K155 stands out at this site: a positively charged loop residue right beside the negatively charged D156, so one small patch offers a nearby binder both attraction and repulsion. It belongs to the target, a FecR protein domain-containing protein from Verrucomicrobiales. The other landmarks were the aromatic F150, the charged pair R92 and D93, the positive R115 and K148, and a flexible S108 to G111 loop.

Target sequence: MKTATSTTLLSLLLLVGAHGDPLKSAKITQAVNEVQLFPEGSSARAAAIGDTISGATSVQTGRRSRSELTFTDNTVTRLGQNSVFSFRSGGRDMELTQGSILLQVPKSNGGATIRTATVTAAITGTTVMFEYSAGKWIKLITLEGTQKLFINGRKDPVLVPAGQMIVMHPNGQMVPNPVTIDIARLMATSALGGNGQFGPLSPKAEALIQETIDQQKQEKENGNLIPTFSVITGPGGRTGRGSILARTFPESHDSGGTQGP

The binder was a nanobody, numbered sequentially along the chain shown rather than by an antibody scheme.

Starting design: QVQLQESGGGLVQAGGSLRLSCAASGTILRIIQMGWYRQAPGKEREFVATIFDDGVTSYADSVKGRFTISRDNAKNTVYLQMNSLKPEDTAVYYCAVLAIVRGVTRYWGQGTQVTVSS

Structure prediction before any mutation:
Amino acid sequence: MKTATSTTLLSLLLLVGAHGDPLKSAKITQAVNEVQLFPEGSSARAAAIGDTISGATSVQTGRRSRSELTFTDNTVTRLGQNSVFSFRSGGRDMELTQGSILLQVPKSNGGATIRTATVTAAITGTTVMFEYSAGKWIKLITLEGTQKLFINGRKDPVLVPAGQMIVMHPNGQMVPNPVTIDIARLMATSALGGNGQFGPLSPKAEALIQETIDQQKQEKENGNLIPTFSVITGPGGRTGRGSILARTFPESHDSGGTQGP
Amino acid sequence: QVQLQESGGGLVQAGGSLRLSCAASGTILRIIQMGWYRQAPGKEREFVATIFDDGVTSYADSVKGRFTISRDNAKNTVYLQMNSLKPEDTAVYYCAVLAIVRGVTRYWGQGTQVTVSS
């Protein structure tokens, strides 16, 4: 009598659940002032330029602080001051829980997601800028390309093409239409942009952002472009200008470009 | 819950072809993206191909012209047709699905081995 026992070994090899999320390395390519890493399962440590992070991690920047992470798939993240950022799935699934981020996702890497409160952006071949003031507002900006915004509890996405911004409350209850903003002014005045503190983005991204700026030429000449700090959202999801509505969605960071991180 | 069922891996000679399949099942409001990733021994997991719910596709440079991604929305299934296979295509291939259940979540398959011999 011979009994086959080979099925038991196969069952052990097919244990339910994947061995952890697939992870990619991120390299700290810039770190200024207070930048801390919170690796899953270990103690917080200060970030140093050249550090490699191969697991799920949270990154925090303090006052007057900034950081840049470059992933092995060439995804680039730039964090402004007072930011709380985390990533998993090899930098494919990101979250900003406070502060500001510029995110550049190459077309050839399959894209990534970033969540800010109740909004998840799906990004491929796109450069975006997000700002999250916890409990107050989120700003979602497309510099080049197009992003899809998925809001919790909703089936259909909101499209935000290049040159446009949404400003909304983090609870996701009121979703305004995107508005066209002055990208040239934003890039000249934002600490995340090309004002010299981070240096240029990739040549391809810089060219695509310049294409967005060039396409805005007529609207700029006609006075139809809005600075980001002027974009407000009132009750009922309307978007407009005015000091009364600005208290609902205030600018929380330097809008003049006269300060570093 | 979302479950992914991968199939179609195996051993093939260089220059041959394989077709991978991955079916998604469960309570799903919307599938945003379906795709394939791979991990060779001693390497990080890398992107291979994706297809979005609007039909837009993307490929890694190393597989352009040889691999084709497609989906069958009626079956919630993604396919990877791999032609002109090379030994450097040897890897575990993972299906990934970005979906809305309550919020947006990425789901990963268990992986299927593809081995390309010389």

In the starting model, the binder's I32, I100 and V104 contacted F150, L29 lay against K155, and R30 formed a salt bridge with D156. R106 paired with D93, D53 and D54 with K148, and the side chain of Q33 hydrogen-bonded to the backbone of G110. Every structure and every verdict below is a computed opinion of the interface, not a laboratory measurement. Each mutant was compared with the running best, which at first was the starting design.

## Trial 1: R30M + Y59N + G103R

This mutant combined R30M in CDR1, Y59N at the end of CDR2 and G103R in CDR3. It outperformed the starting design in silico and became the running best. R30 had paired with D156, whereas M30 lay against K155. Y59 had only grazed S108, and N59 made no steady contact. G103 had been near N152; R103 contacted N152 and R115, despite sharing R115's positive charge. The backbone of residue 102 also gained a hydrogen bond with that of G153, while D54 lost its salt bridge with K148. The larger side chain at 103 may have helped by adding contact, but the three substitutions were not separated.

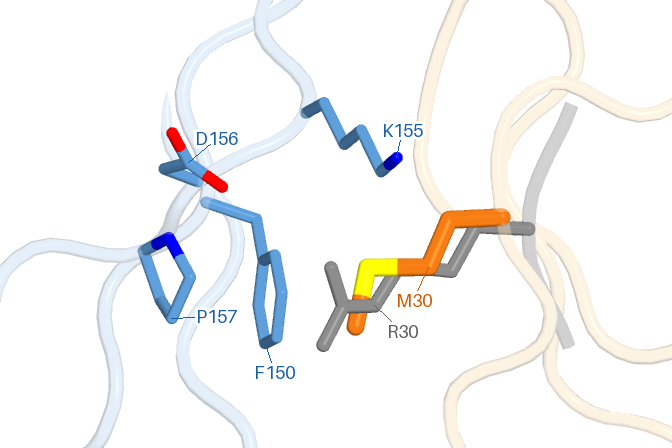
Close-up of R30M near target residues F150, K155, D156 and P157, with the old side chain in gray, the new one in orange and the target in blue. Throughout, dashed lines are the polar contacts of just the one model drawn; the description keeps to bonds found in a majority of the models.

## Trial 2: I32M + Q33F + R103N

Two neighboring CDR1 residues and one in CDR3 changed here. The mutant far underperformed the running best in silico and was not carried forward. Before the change, I32 contacted F150, the side chain of Q33 hydrogen-bonded to the backbone of G110, and R103 lay against R115 and N152. The model could not place the mutant with confidence, so no new contacts can be read. Phenylalanine cannot replace glutamine's side-chain hydrogen bond, which may be part of the problem.

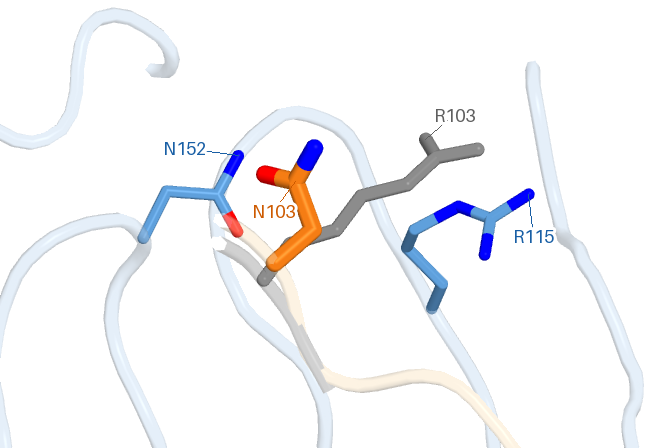
Close-up of R103N beside target residues R115 and N152, with the mutant laid onto the earlier design's pose.

## Trial 3: Q33N + S58D

This pair placed a shorter amide in CDR1 and an acid in CDR2. It was predicted to diminish binding severely, and the running best stayed. Q33 had held the backbone of G110 through its side chain, while S58 only brushed K107. No trustworthy placement emerged for either new residue. Asparagine keeps the amide but is shorter, so it may not have reached G110 as well; S58D could equally have contributed.

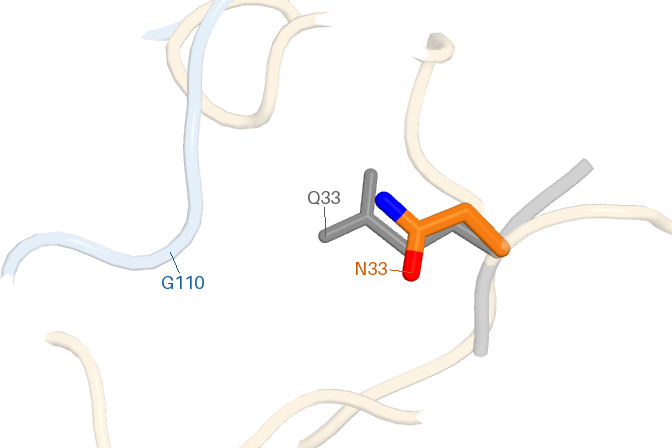
Close-up of Q33N beside target residue G110, with the mutant laid onto the earlier design's pose.

## Trial 4: L98H + V104S

Both substitutions fell in CDR3, each replacing an aliphatic side chain with a polar one. In silico, the mutant did far worse than the running best, which was kept. L98 had contacted T113, and V104 had contacted T120 and F150. The replacements had no reliable modelled position. Losing greasy surface next to F150 is a plausible cause, though the pair cannot be split.

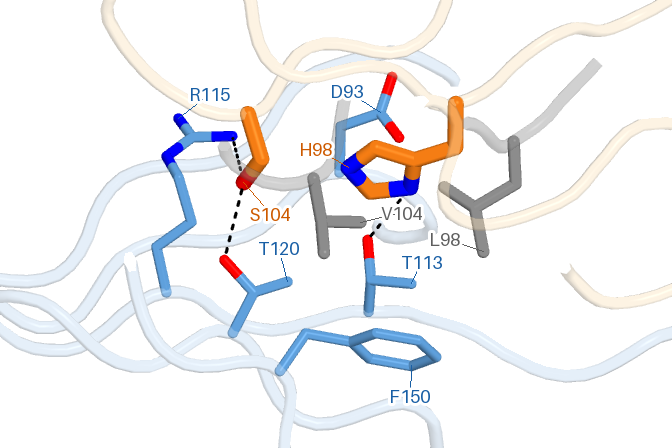
Close-up of V104S and L98H near target residues D93, T113, R115, T120 and F150.

## Trial 5: M30R + R102H

M30R returned arginine to CDR1, and R102H changed CDR3. The mutant was predicted to boost binding and became the running best. M30 had only lain against K155. R30 kept that contact, formed a salt bridge with D156 and hydrogen-bonded through its side chain to the backbone of K155. H102 gained contact with N152 while preserving the backbone-to-backbone hydrogen bond with G153. Opposite charges at R30 and D156 offer a likely reason, but R102H may share the credit.

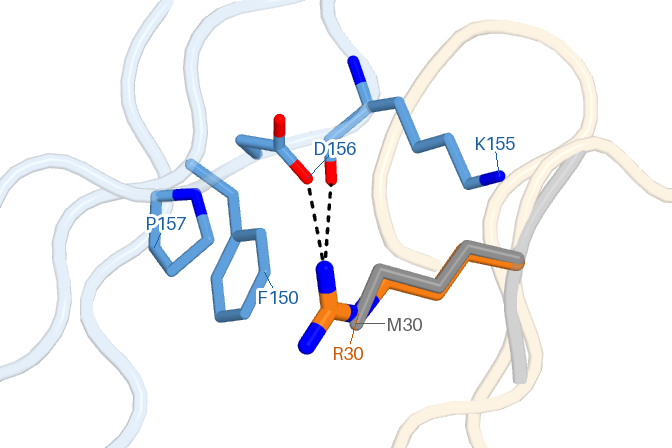
Close-up of M30R near target residues F150, K155, D156 and P157.

## Trial 6: F52K

A single CDR2 substitution exchanged an aromatic ring for a positively charged chain. The mutant far underperformed in silico, leaving the running best in place. F52 had made only light contact with G110 and T124, and K52 could not be placed confidently. Lysine removes the aromatic surface and adds charge, which may suit this spot poorly. Still, such slight earlier contacts do not explain so large a drop.

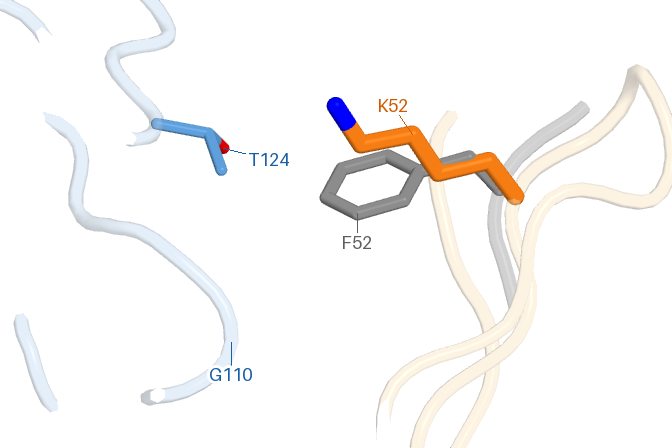
Close-up of F52K near target residues G110 and T124, with the mutant laid onto the earlier design's pose.

## Trial 7: L29I + R106K

These were conservative substitutions, one in CDR1 and one in CDR3. Even so, the mutant was predicted to diminish binding by a large margin, and it was set aside. L29 had lain against K155; R106 had contacted D93 and formed a salt bridge with it. Isoleucine remains hydrophobic and lysine remains positive, yet the model gave no dependable arrangement. The contacts do not say which change mattered, or why.

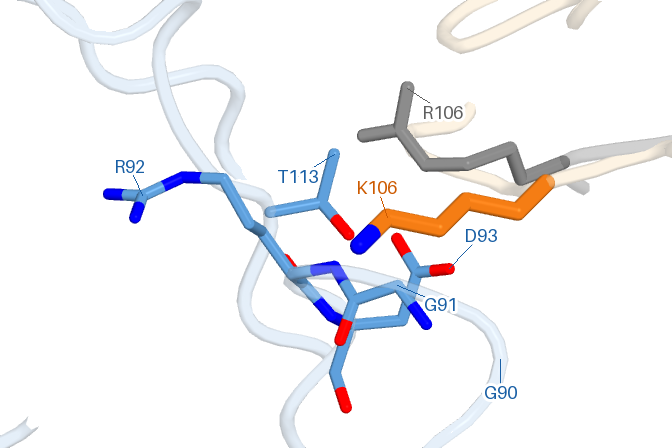
Close-up of R106K near target residues G90, G91, R92, D93 and T113, with the mutant laid onto the earlier design's pose.

## Trial 8: I32S + V104T

Here a CDR1 and a CDR3 residue, both contacting F150, became smaller or more polar. The result was a far weaker prediction than the running best, which remained. I32 had rested on F150, and V104 on both F150 and T120. Neither replacement had a position worth trusting. Adding hydroxyl groups beside an aromatic ring probably weakened the hydrophobic contact, although the two effects were not isolated.

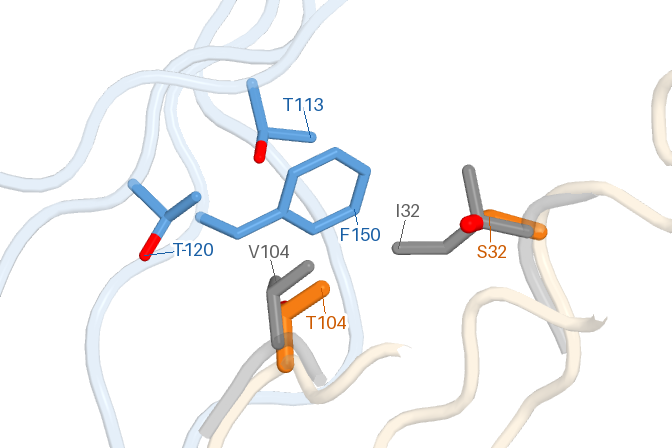
Close-up of V104T and I32S near target residues T113, T120 and F150, with the mutant laid onto the earlier design's pose.

## Trial 9: I100Y + R103Y

Two CDR3 residues became tyrosine. In silico, the mutant fell far short of the running best and was dropped. I100 had contacted F150, while R103 had lain against the like-charged R115. The new interface could not be modelled with confidence. Tyrosine is bulkier than isoleucine and may not have fitted against F150, but R103Y changed size and charge at the same time.

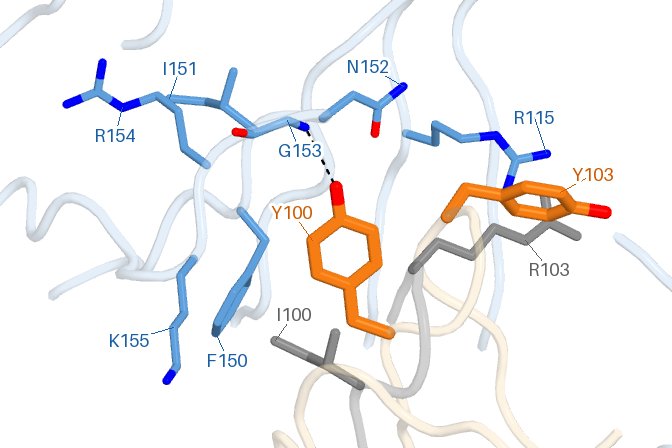
Close-up of I100Y and R103Y near target residues R115, F150, I151, N152, G153, R154 and K155.

## Trial 10: R30Y + I32L + V104N

This mutant changed two CDR1 residues and one in CDR3. It was predicted to diminish binding greatly, so the running best stood. R30 had a salt bridge with D156 and a side-chain hydrogen bond to the backbone of K155; I32 and V104 had contacted F150. All three replacements lacked a reliable placement. Tyrosine cannot supply arginine's positive charge opposite D156, one possible cause among three.

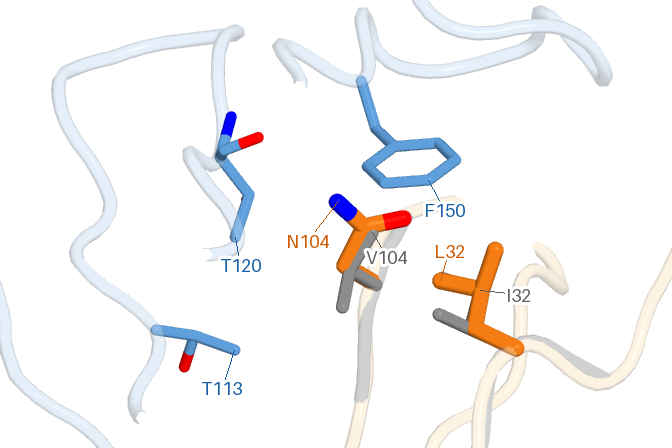
Close-up of V104N and I32L near target residues T113, T120 and F150, with the mutant laid onto the earlier design's pose.

## Trial 11: R103S

This lone CDR3 substitution replaced a long, charged side chain with a small polar one. The mutant neither outperformed nor underperformed in any meaningful way, and the running best was retained. R103 had lain against R115; S103 merely skimmed N152. The modelled pose shifted, and W108 lost its contact with P22. Relief from like-charge repulsion may have offset the lost contact.

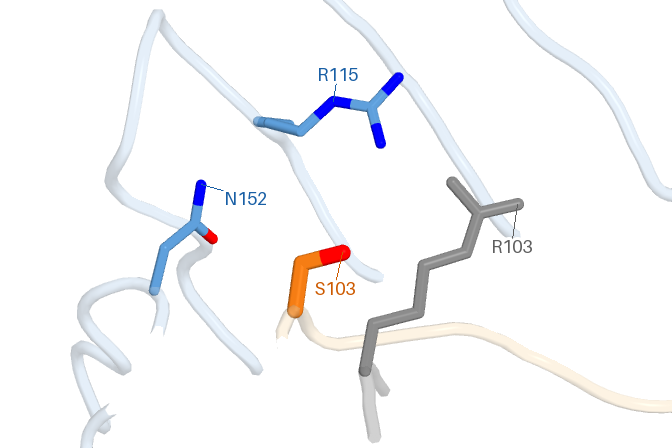
Close-up of R103S near target residues R115 and N152.

## Trial 12: L29M + R106S

A CDR1 residue stayed hydrophobic while a CDR3 residue lost its charge. The mutant underperformed in silico, and the running best held. M29 still contacted K155. At 106, a salt bridge with D93 gave way to a hydrogen bond. The pose also shifted: H102 lost N152, and R45 moved from P22 to L23. Losing the opposite-charge pairing at D93 is a reasonable explanation, though L29M and the wider shift may matter too.

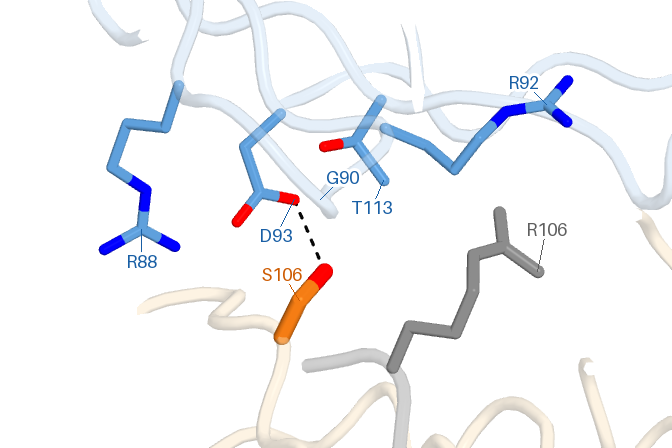
Close-up of R106S near target residues R88, G90, R92, D93 and T113.

## Trial 13: S58Q

One CDR2 residue changed, with a longer amide side chain replacing serine. The mutant outperformed in silico and became the running best. S58 had barely met S108. Q58 contacted S108 fully, and its side chain hydrogen-bonded to T124 and to the backbone of G110. R45 and W108 lost their contacts with P22. Glutamine's greater length and polar amide probably allowed the added interactions, and because S58Q was tested alone, the predicted gain belongs to it.

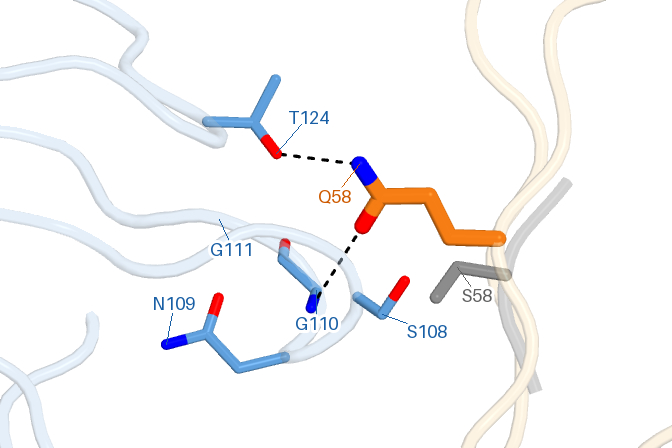
Close-up of S58Q near target residues S108, N109, G110, G111 and T124.

## Trial 14: I32T + H102Y

This pair altered CDR1 and CDR3. The prediction was far worse than for the running best, which was kept. T32 still contacted F150. Y102 kept N152 and the backbone hydrogen bond with G153, and added side-chain contact with G153. Elsewhere, Q58 lost both S108 and its hydrogen bond to the backbone of G110. Threonine's more polar side chain may suit F150 less well, but the contacts do not fully account for the size of the fall.

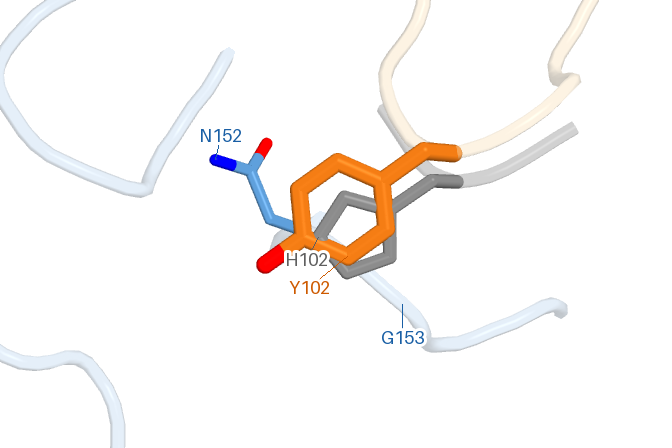
Close-up of H102Y near target residues N152 and G153.

## Trial 15: L29R

A single substitution put a positive charge in CDR1. It was predicted to diminish binding, and the running best remained. L29 had lain against K155, whereas R29 only grazed G153, R154 and K155. R45 gained contacts with D21 and P22, but Q58 lost S108, and H102 lost both N152 and its backbone hydrogen bond with G153. Repulsion from the positive R154 and K155 is a likely contributor.

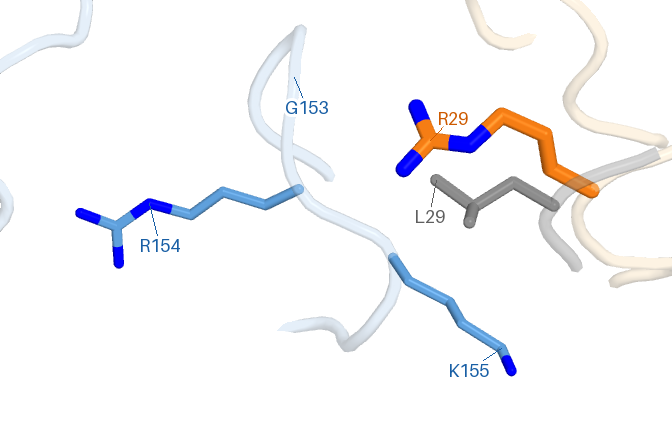
Close-up of L29R near target residues G153, R154 and K155.

## Trial 16: D53N + D54S

Two neighboring CDR2 acids became neutral. The mutant far underperformed in silico and was not adopted. Both aspartates had sat at the edge of K148. In a different overall pose, N53 lightly touched E95 and S54 lay against R115. Removing two negative charges near K148 may have weakened a favorable attraction, although the changed pose makes a direct comparison uncertain.

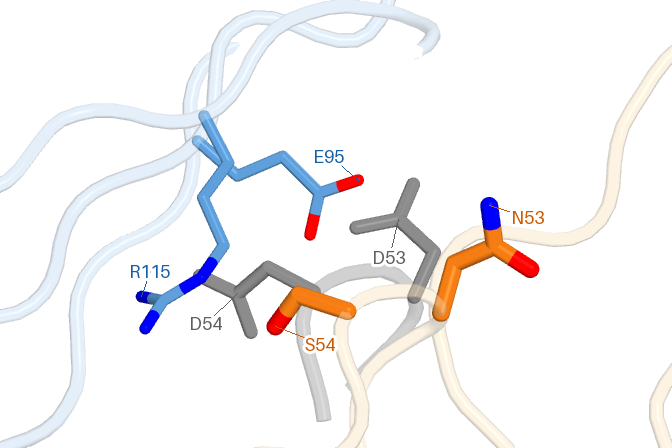
Close-up of D54S and D53N near target residues E95 and R115, with the old binder laid onto the new pose.

## Trial 17: N59V + R103I + R106S

This mutant changed one CDR2 residue and two in CDR3. It was predicted to diminish binding severely, and the running best was unchanged. N59 had brushed S108, R103 had sat near the like-charged R115, and R106 had formed a salt bridge with D93. No confident arrangement replaced them. Loss of the charge pairing at D93 may have contributed, but the three substitutions cannot be told apart.

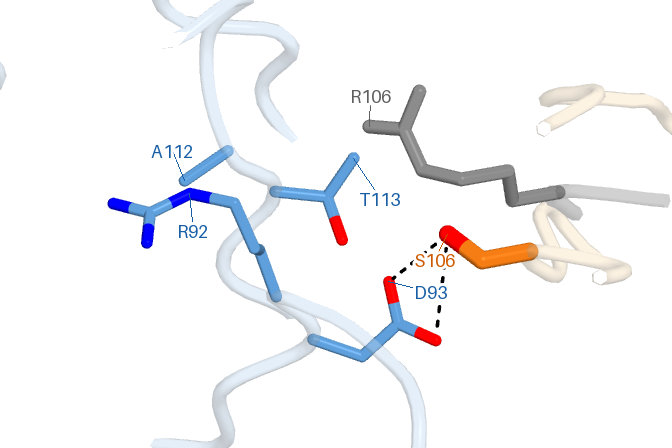
Close-up of R106S near target residues R92, D93, A112 and T113.

## The final design

The S58Q mutant from trial 13 finished as the overall best, and was predicted to bind far better than the starting design. It differed from that design by S58Q, Y59N, R102H and G103R; position 30 was arginine again.

Final design: QVQLQESGGGLVQAGGSLRLSCAASGTILRIIQMGWYRQAPGKEREFVATIFDDGVTQNADSVKGRFTISRDNAKNTVYLQMNSLKPEDTAVYYCAVLAIVHRVTRYWGQGTQVTVSS

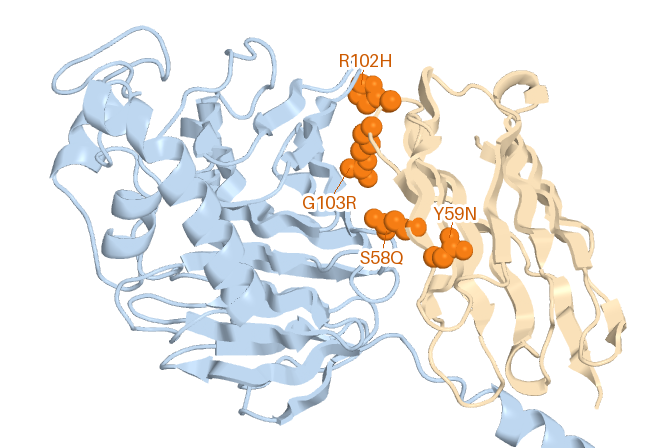
The whole final complex, with the target in pale blue, the binder in pale orange and the side chains that differ from the start shown as orange spheres.

## What this target wants from a binder

The predictions favored a hydrophobic cluster around F150, with isoleucine at 32 and 100 and valine at 104. Every mutant that altered these positions fell far behind, even with I32L or I32M, but always alongside other substitutions. L98 against T113 also looked worth keeping, on the evidence of one combined trial.

Around that cluster, matched charge and reach seemed to matter. Arginine at 30 suited D156, though methionine there also appeared in an improved combination. Arginine at 106 suited D93; both lysine and serine accompanied losses, never alone. The acids at 53 and 54 were best kept near K148, since losing both together was costly in the predictions.

The clearest lessons came from single substitutions. Glutamine at 58 was favored for reaching S108, G110 and T124. An aromatic at 52 was strongly preferred to lysine, and leucine at 29 to arginine, which would add positive charge beside R154 and K155. Position 103 tolerated serine in place of arginine.

Glutamine at 33 deserved protection for its hydrogen bond to the backbone of G110, and histidine at 102 for its contact with N152, though neither was tested alone. The predictions therefore favor leaving the F150 cluster intact, avoiding new positive charge near K155, and looking for gains at the rim, where a longer polar side chain can reach the S108 to G111 loop.